Designing a minibinder against glutaredoxin-2

This site on mitochondrial glutaredoxin-2 from Podocopida mixes two kinds of chemistry. Isoleucine, cysteine, proline and tyrosine lie alongside polar loops and several charged side chains. A binder has to fit that uneven surface while making up for the water it strips from each polar group. The starting design is a helical minibinder of 85 residues. All structures and outcomes here are computed, not measured, and real binding may differ.

Target sequence: MGTASSQLDPEVTEKVSRDVNDLISKHRVVIFAKNICPYCHMAKNVFIEMNEAYHWVDLSKRPDGREMQYFLADLTGQSTVPRVFVNGKCIGGGQETQELYKKGILQNLLNQS

Starting binder: GVSEEELKRAYRYAVKWLRRKVKEAIEEGEFYDEEELEEEIDELKNPEELKDFLKAWAMVAAEEEDPDEGSRYMMKVAEKLLKEQ

Computed backbone of the complex, before any changes:
Amino acid sequence: MGTASSQLDPEVTEKVSRDVNDLISKHRVVIFAKNICPYCHMAKNVFIEMNEAYHWVDLSKRPDGREMQYFLADLTGQSTVPRVFVNGKCIGGGQETQELYKKGILQNLLNQS
Amino acid sequence: GVSEEELKRAYRYAVKWLRRKVKEAIEEGEFYDEEELEEEIDELKNPEELKDFLKAWAMVAAEEEDPDEGSRYMMKVAEKLLKEQ
Repeated sequence: MGTASSQLDPEVTEKVSRDVNDLISKHRVVIFAKNICPYCHMAKNVFIEMNEAYHWVDLSKRPDGREMQYFLADLTGQSTVPRVFVNGKCIGGGQETQELYKKGILQNLLNQS
Repeated sequence: GVSEEELKRAYRYAVKWLRRKVKEAIEEGEFYDEEELEEEIDELKNPEELKDFLKAWAMVAAEEEDPDEGSRYMMKVAEKLLKEQ
């Protein structure tokens, strides 16, 4: 038994995989988050400031949220929230999002599709 | 700068804040478990993790209309940390 993904029910893992892939393909910006997490709101506030639409996925309001968080950890290499996706690619968490914004890089990432 | 003693006191308030927020969320039907909460609390024992938490917390907590003593203390520490940047 080696990885977090090996602890998940295979049927739940398959559904979660489809749901995550659908979300990040359908939305320019997806934030996988928990409502009480200050870092998650930091990331959200960047996109609000940019007047950029974002899709907020509150893992704490989903019965499959723990499984989705495990899948995101396997996908991105990081288990923490937020996990922020721009044009289908993970750009990191709240601090990384803010740093990219301050450097002007996030604006370029948003335009690459 | 922010002293070790200030950070230790802020840590205790941050733990109380987290426990209260998770309790409120569970009462509203959200999904949390004790292991996840305790892992977050353990991570905040690291001073650099605590500093990052306080700065993030302050950016979203400033609009509370009736902050308690702990929130006011955490805000005071966070403001010092933000000025150090």

Each trial mutates the best binder so far, called the reference, and is compared with it.

Trial 1. Glu30Arg, Glu36Gln and Ala56Leu, binder against the target: a large predicted regression from the reference. In the starting design, Glu30 hydrogen-bonds to target Ser60, Glu36 in helix 2 forms a salt bridge with target Lys34, and Ala56 in helix 3 rests on target Pro38 and Tyr39. The variant cannot be placed reliably, so its contacts are unknown. Lost charge pairing or crowding by leucine could be responsible. The reference stands.

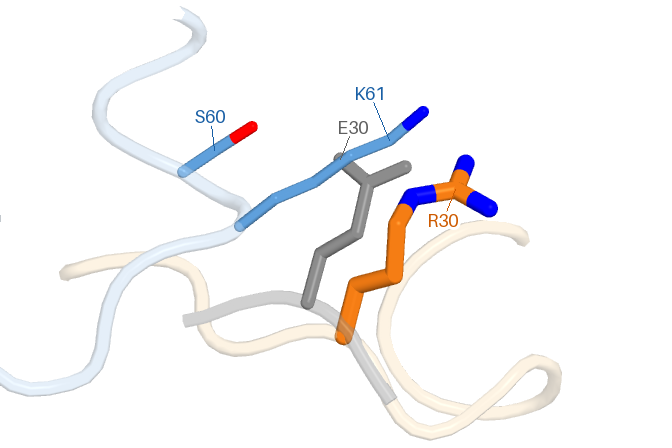
Glu30Arg laid onto the earlier pose near target Ser60 and Lys61, with the old side chain gray, the new one orange and target residues blue. Here and below, any dashes link polar atoms that lie close in one sampled model; some don't hold up in repeat predictions, and the text doesn't count them.

Trial 2. Glu40Met and Glu43Arg are predicted to render the binder far more potent at binding than the reference. Neither helix 2 glutamate has a lasting contact, whereas both replacements lie against target Tyr39, and Arg43 hydrogen-bonds to target Gln95. Long methionine and arginine side chains plausibly cover an aromatic ring better than carboxylates do. The pose also shifts, and the credit cannot be divided. Both mutations are carried forward.

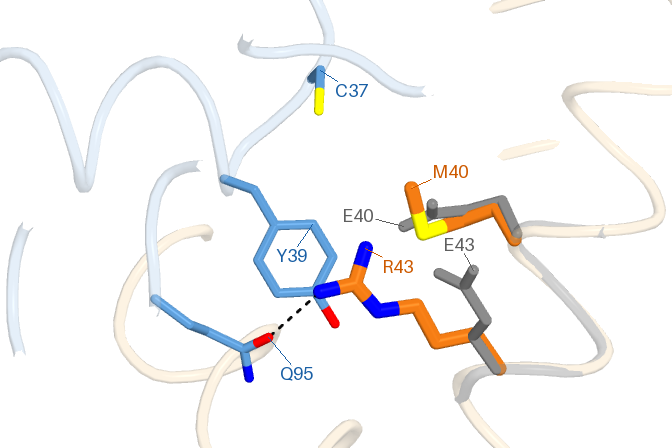
Glu43Arg and Glu40Met with target Cys37, Tyr39 and Gln95, the old binder laid onto the new pose.

Trial 3. Phe31Lys, Leu44Pro and Pro67Tyr yield a binder modelled to grip the target more firmly. All three sit in loops. Lys31 keeps the backbone hydrogen bond to target Ser60 and adds hydrogen bonds to target Lys34 and the Arg62 backbone. Its neighbour Tyr32 now bonds to the target backbone at Asn35 and Ile36. Position 44 still only grazes target Tyr39 and position 67 has no stable contact, so the gain probably arises around Lys31. All three enter the reference.

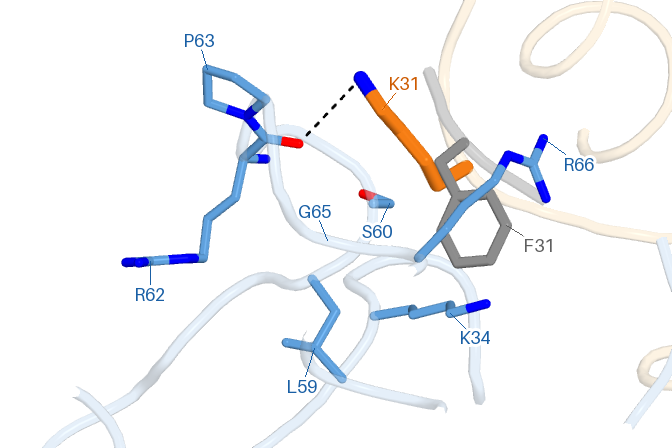
Phe31Lys among target Lys34, Ser60, Arg62, Pro63 and Arg66.

Trial 4. Glu49Tyr and Phe53Val in helix 3 are expected to lower affinity sharply. Glu49 only brushes target Gln95, while Tyr49 reaches target Gln98, Glu99 and Lys102. Phe53 covers target Pro38 and Tyr39, but valine gives up the proline and meets target Met42. The added tyrosine contacts may not repay the loss of an aromatic ring against the proline. Neither mutation is kept.

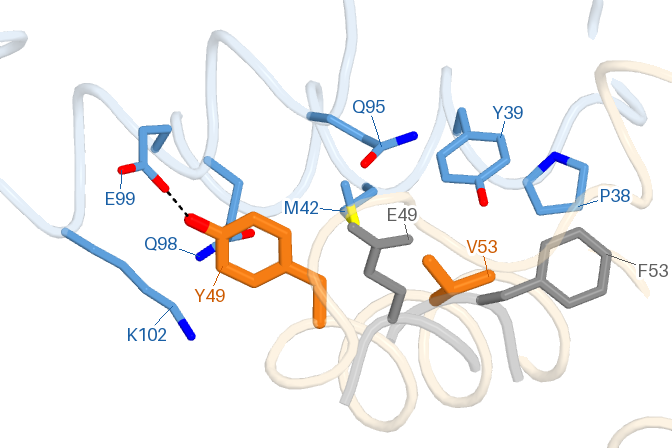
Phe53Val and Glu49Tyr with target Pro38, Tyr39, Met42, Gln98, Glu99 and Lys102.

Trial 5. The Glu30Thr and Arg43His variant versus the reference: the variant is predicted to bind much more weakly. Thr30 stays on target Ser60 but loses target Lys61, and the shorter His43 hardly reaches target Tyr39. Binder Lys31 also loses its backbone bond to target Ser60. Both the loop and helix 2 appear to loosen, and the reference is retained.

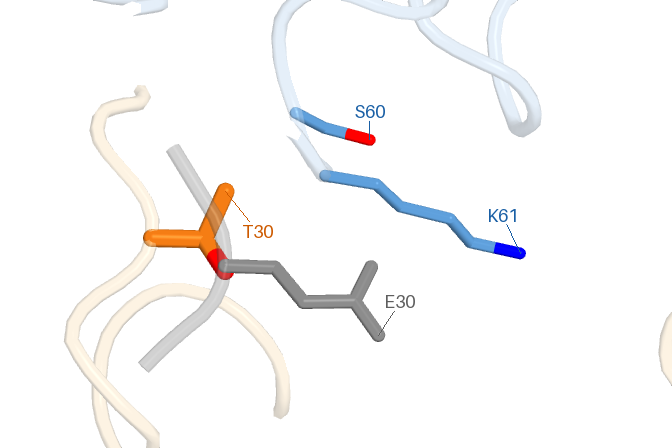
Glu30Thr beside target Ser60 and Lys61.

Trial 6. Glu36Ser and Glu48Asp: a large computed step back from the reference. Glu36 pairs with target Lys34 and hydrogen-bonds to target Gln69, while serine keeps only a hydrogen bond to the lysine. In helix 3, shortening Glu48 to aspartate breaks a salt bridge with target Lys102. Lost charge pairing is the likely cost, though this trial cannot say which site matters more. Both mutations are dropped.

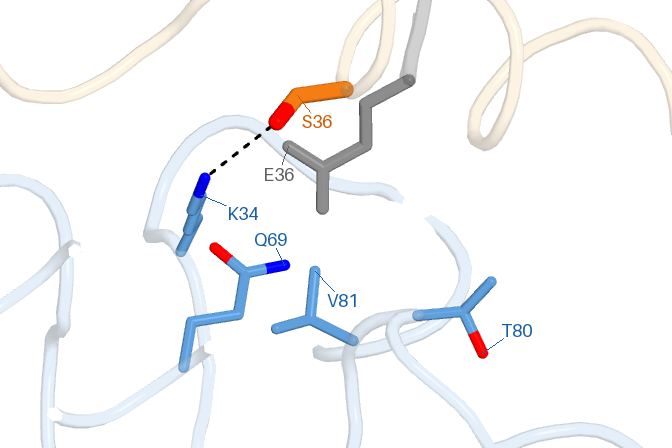
Glu36Ser with target Lys34, Gln69, Thr80 and Val81.

Trial 7. Tyr32Thr and Glu36Lys may, by prediction, leave the binder far less potent at binding. No dependable pose emerges. In the reference, Tyr32 lies against target Lys34, Ile36 and Ser60 and bonds to the target backbone, a span threonine is unlikely to match. Lysine at 36 would also put a positive charge opposite target Lys34. Either change could disrupt docking, and neither is kept.

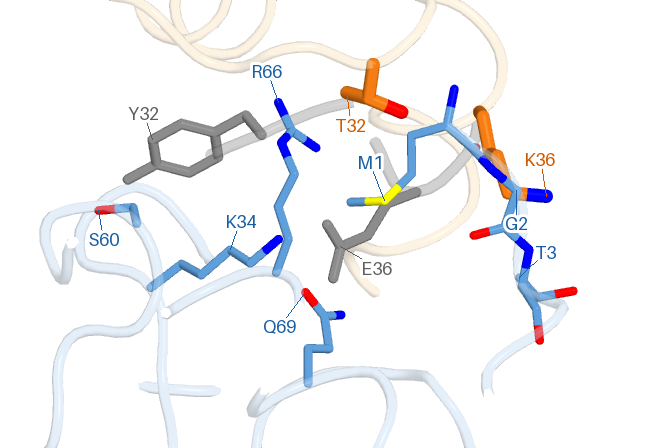
Tyr32Thr and Glu36Lys laid onto the earlier pose, with target Lys34, Ser60, Arg66 and Gln69.

Trial 8. Glu48Asp, Met59Leu and Val60Ile, all in helix 3, give a binder predicted to hold about as firmly as the reference. Asp48 loses the salt bridge to target Lys102, Leu59 withdraws from target His41, and Ile60 adds contact with target Cys37. Gains and losses may cancel. The tolerance of Asp48 here points to Glu36Ser as the likelier problem in trial 6. The reference is unchanged.

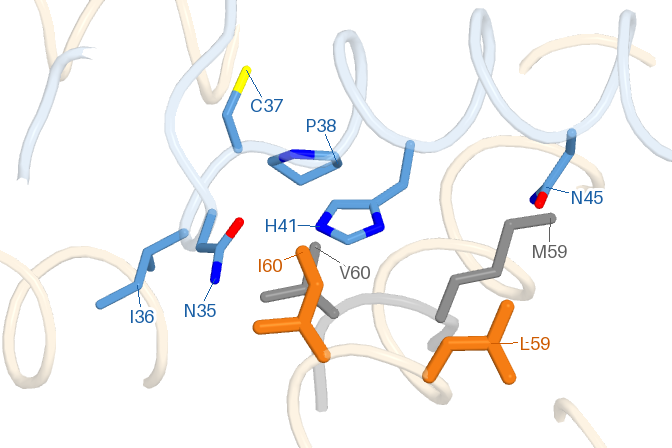
Val60Ile and Met59Leu with target Ile36, Cys37, Pro38, His41 and Asn45.

Trial 9. Asp52Glu and Ala56Gly are expected to leave affinity roughly intact. The longer acid at 52 turns a glancing contact with target Gln98 into a hydrogen bond. One turn along helix 3, glycine removes the methyl group that rests on target Pro38 and Met42. A polar gain may offset a packing loss, or both may matter little. Neither is carried forward.

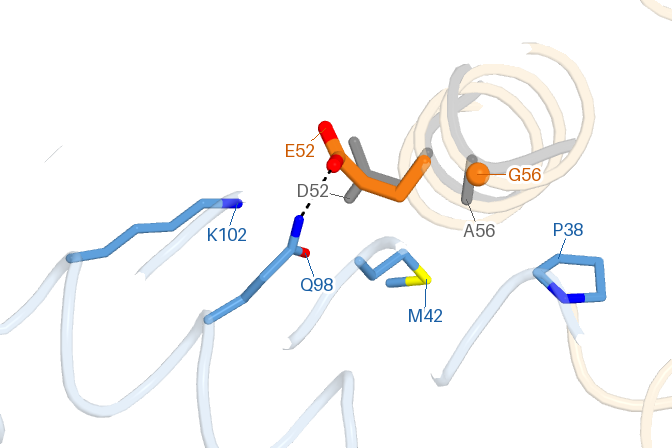
Ala56Gly and Asp52Glu with target Pro38, Met42, Gln98 and Lys102.

Trial 10. Lys31Phe with Arg43Leu, versus the reference: modelled binding is much weaker. The restored phenylalanine touches target Arg66 and Tyr70 but lacks the lysine's bonds to target Ser60 and Arg62. Leu43 only skims target Tyr39, which suggests that hydrophobicity alone cannot replace the reach and flat guanidinium group of arginine. Both changes may contribute, and both are discarded.

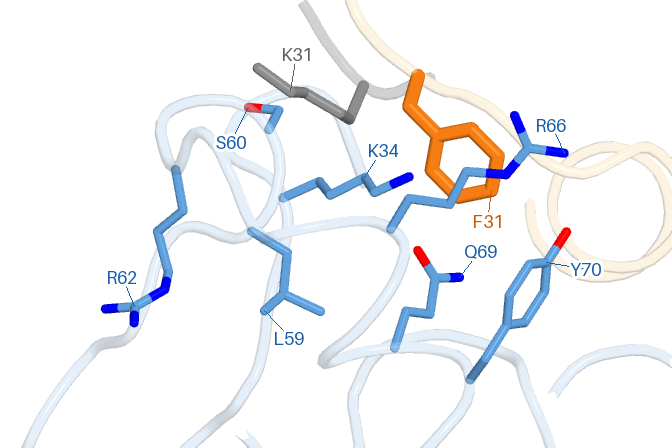
Lys31Phe among target Lys34, Ser60, Arg62, Arg66 and Tyr70.

Trial 11. Glu30Gln, Tyr32Glu and Pro44Phe, binder against the target: a steep predicted regression. Gln30 keeps the glutamate's contacts, and Phe44 meets target Tyr39 more fully than proline does. Glu32 retains the tyrosine's packing partners but not its hydrogen bonds to the target backbone at Asn35 and Ile36. Losing those is a plausible cause, since a carboxylate cannot donate a hydrogen bond as a hydroxyl can. The reference stands.

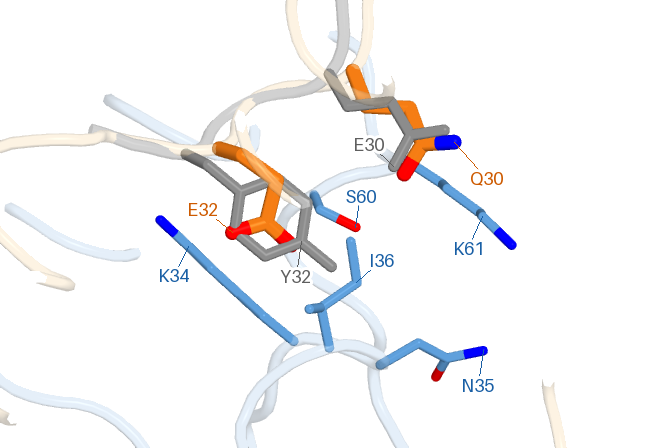
Tyr32Glu and Glu30Gln with target Lys34, Asn35, Ile36, Ser60 and Lys61.

Trial 12. Tyr32Asp and Asp33Ser are predicted to make the binder far less potent at binding. Its position on the target is too uncertain to read new contacts. Asp33 has no lasting partner in the reference, so suspicion falls on the loss of the Tyr32 ring and hydroxyl, although serine could also alter the loop's shape. The variant is set aside.

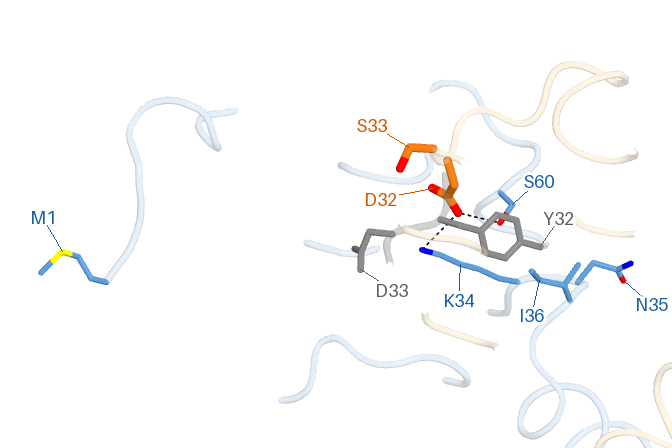
Tyr32Asp and Asp33Ser with target Lys34, Asn35, Ile36 and Ser60.

Trial 13. Glu30Asp, Lys31Glu and Glu39Asp yield a binder computed to grip less firmly. Asp30 gains a salt bridge with target Lys61, and position 39 still just brushes target Thr80. Glu31 keeps its backbone bonds to target Lys34 and Ser60 but loses target Arg62, Pro63 and Arg66. An acid might seem suited to those arginines, yet lysine's length and hydrogen-bond donor apparently serve better. None of the three is kept.

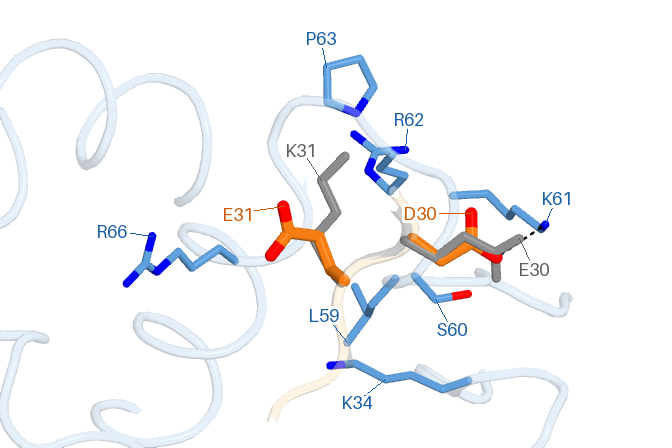
Lys31Glu and Glu30Asp with target Lys34, Ser60, Lys61, Arg62, Pro63 and Arg66.

Trial 14. Ala25Asp and Glu39Asp are expected to lower affinity greatly. Their own contacts explain little: position 25 in helix 1 remains at the edge of target Ile36, and Asp39 settles closer on target Thr80. Elsewhere, binder Lys31 loses its bonds to target Lys34 and Arg62. A new charge near the nonpolar isoleucine may disturb the binder loop indirectly. The reference is retained.

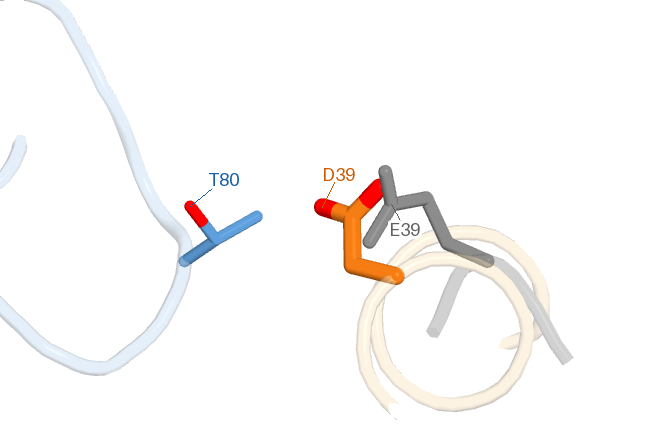
Glu39Asp beside target Thr80.

Trial 15. The Asp52Ala and Trp57Val variant versus the reference: the variant is predicted to bind tighter. In helix 3, the bulky Trp57 only grazes target Pro38, whereas the smaller valine sits against it. Ala52 stays in light contact with target Met42 and Gln98. Better fit at the proline and removal of a charge near the methionine could each help, even though binder Val60 leaves that proline. Both mutations enter the reference.

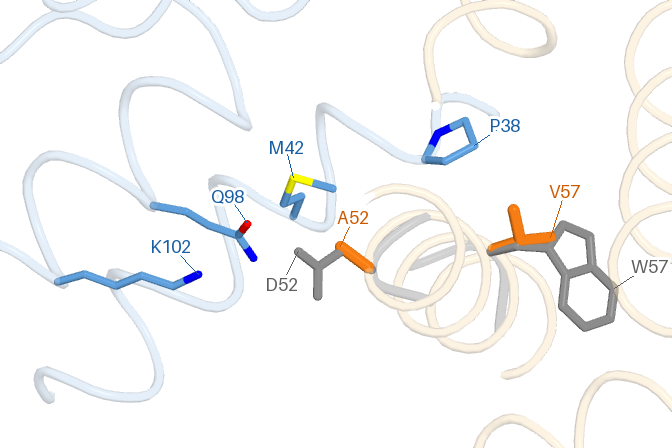
Asp52Ala and Trp57Val with target Pro38, Met42, Gln98 and Lys102.

Trial 16. Glu34Leu and Leu82Lys: essentially no predicted change from the reference. These binder positions, in helices 2 and 4, have no persistent contact with the target before or after mutation. That probably explains why such large changes in charge and polarity are tolerated. Neither is adopted.

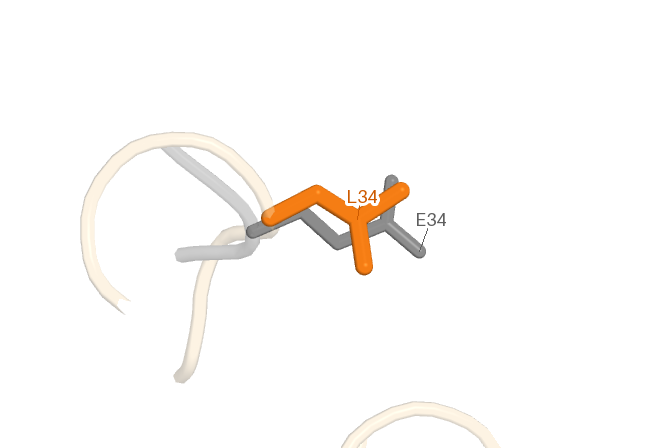
Glu34Leu, with no target residue close enough to draw.

Trial 17. Arg43Asn and Ala56Gly are modelled to render the binder far less potent at binding. Asn43 still touches target Tyr39, but binder Met40 loses that ring, and Gly56 keeps only faint contact with target Pro38 and Met42. Glycine is tolerated in trial 9, making Arg43Asn the likelier cause, though the background differs. The reference stands.

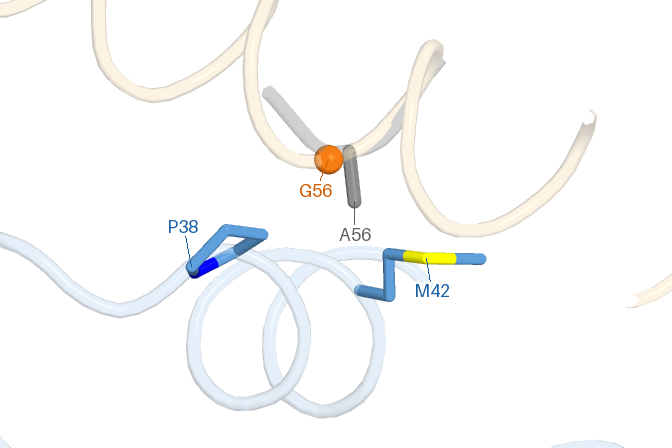
Ala56Gly beside target Pro38 and Met42.

The best design overall comes from trial 15 and is predicted to bind far better than the start. It carries Phe31Lys, Glu40Met, Glu43Arg, Leu44Pro, Asp52Ala, Trp57Val and Pro67Tyr.

Final binder: GVSEEELKRAYRYAVKWLRRKVKEAIEEGEKYDEEELEEMIDRPKNPEELKAFLKAVAMVAAEEEDYDEGSRYMMKVAEKLLKEQ

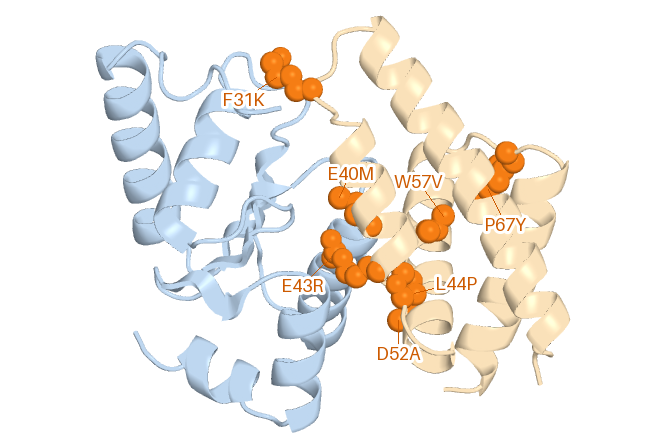
The whole final complex, with the target pale blue, the binder pale orange and side chains that differ from the start as orange spheres.

The predictions favor a close, largely nonpolar cover over target Ile36, Cys37, Pro38 and Tyr39. Binder Leu18, Phe53, Ala56 and Val57 surround the proline, with an aromatic ring preferred at 53 and compact side chains at 56 and 57. The tyrosine is best met by long side chains, methionine at 40 and arginine at 43. Beside this patch, the favored binder has a polar anchor: Lys31 and Tyr32 hydrogen-bond to the target backbone, and Glu36 pairs with target Lys34.

The predictions disfavor small or acidic replacements for binder Tyr32, loss of the acid at 36, exchanges of Lys31 and shorter side chains at 43. Binder positions 34, 48, 59 and 82 appear more forgiving. Every trial combines mutations, so each preference is an inference. Taken together, they favor preserving the nonpolar cover and the polar anchor over adding contacts at the rim.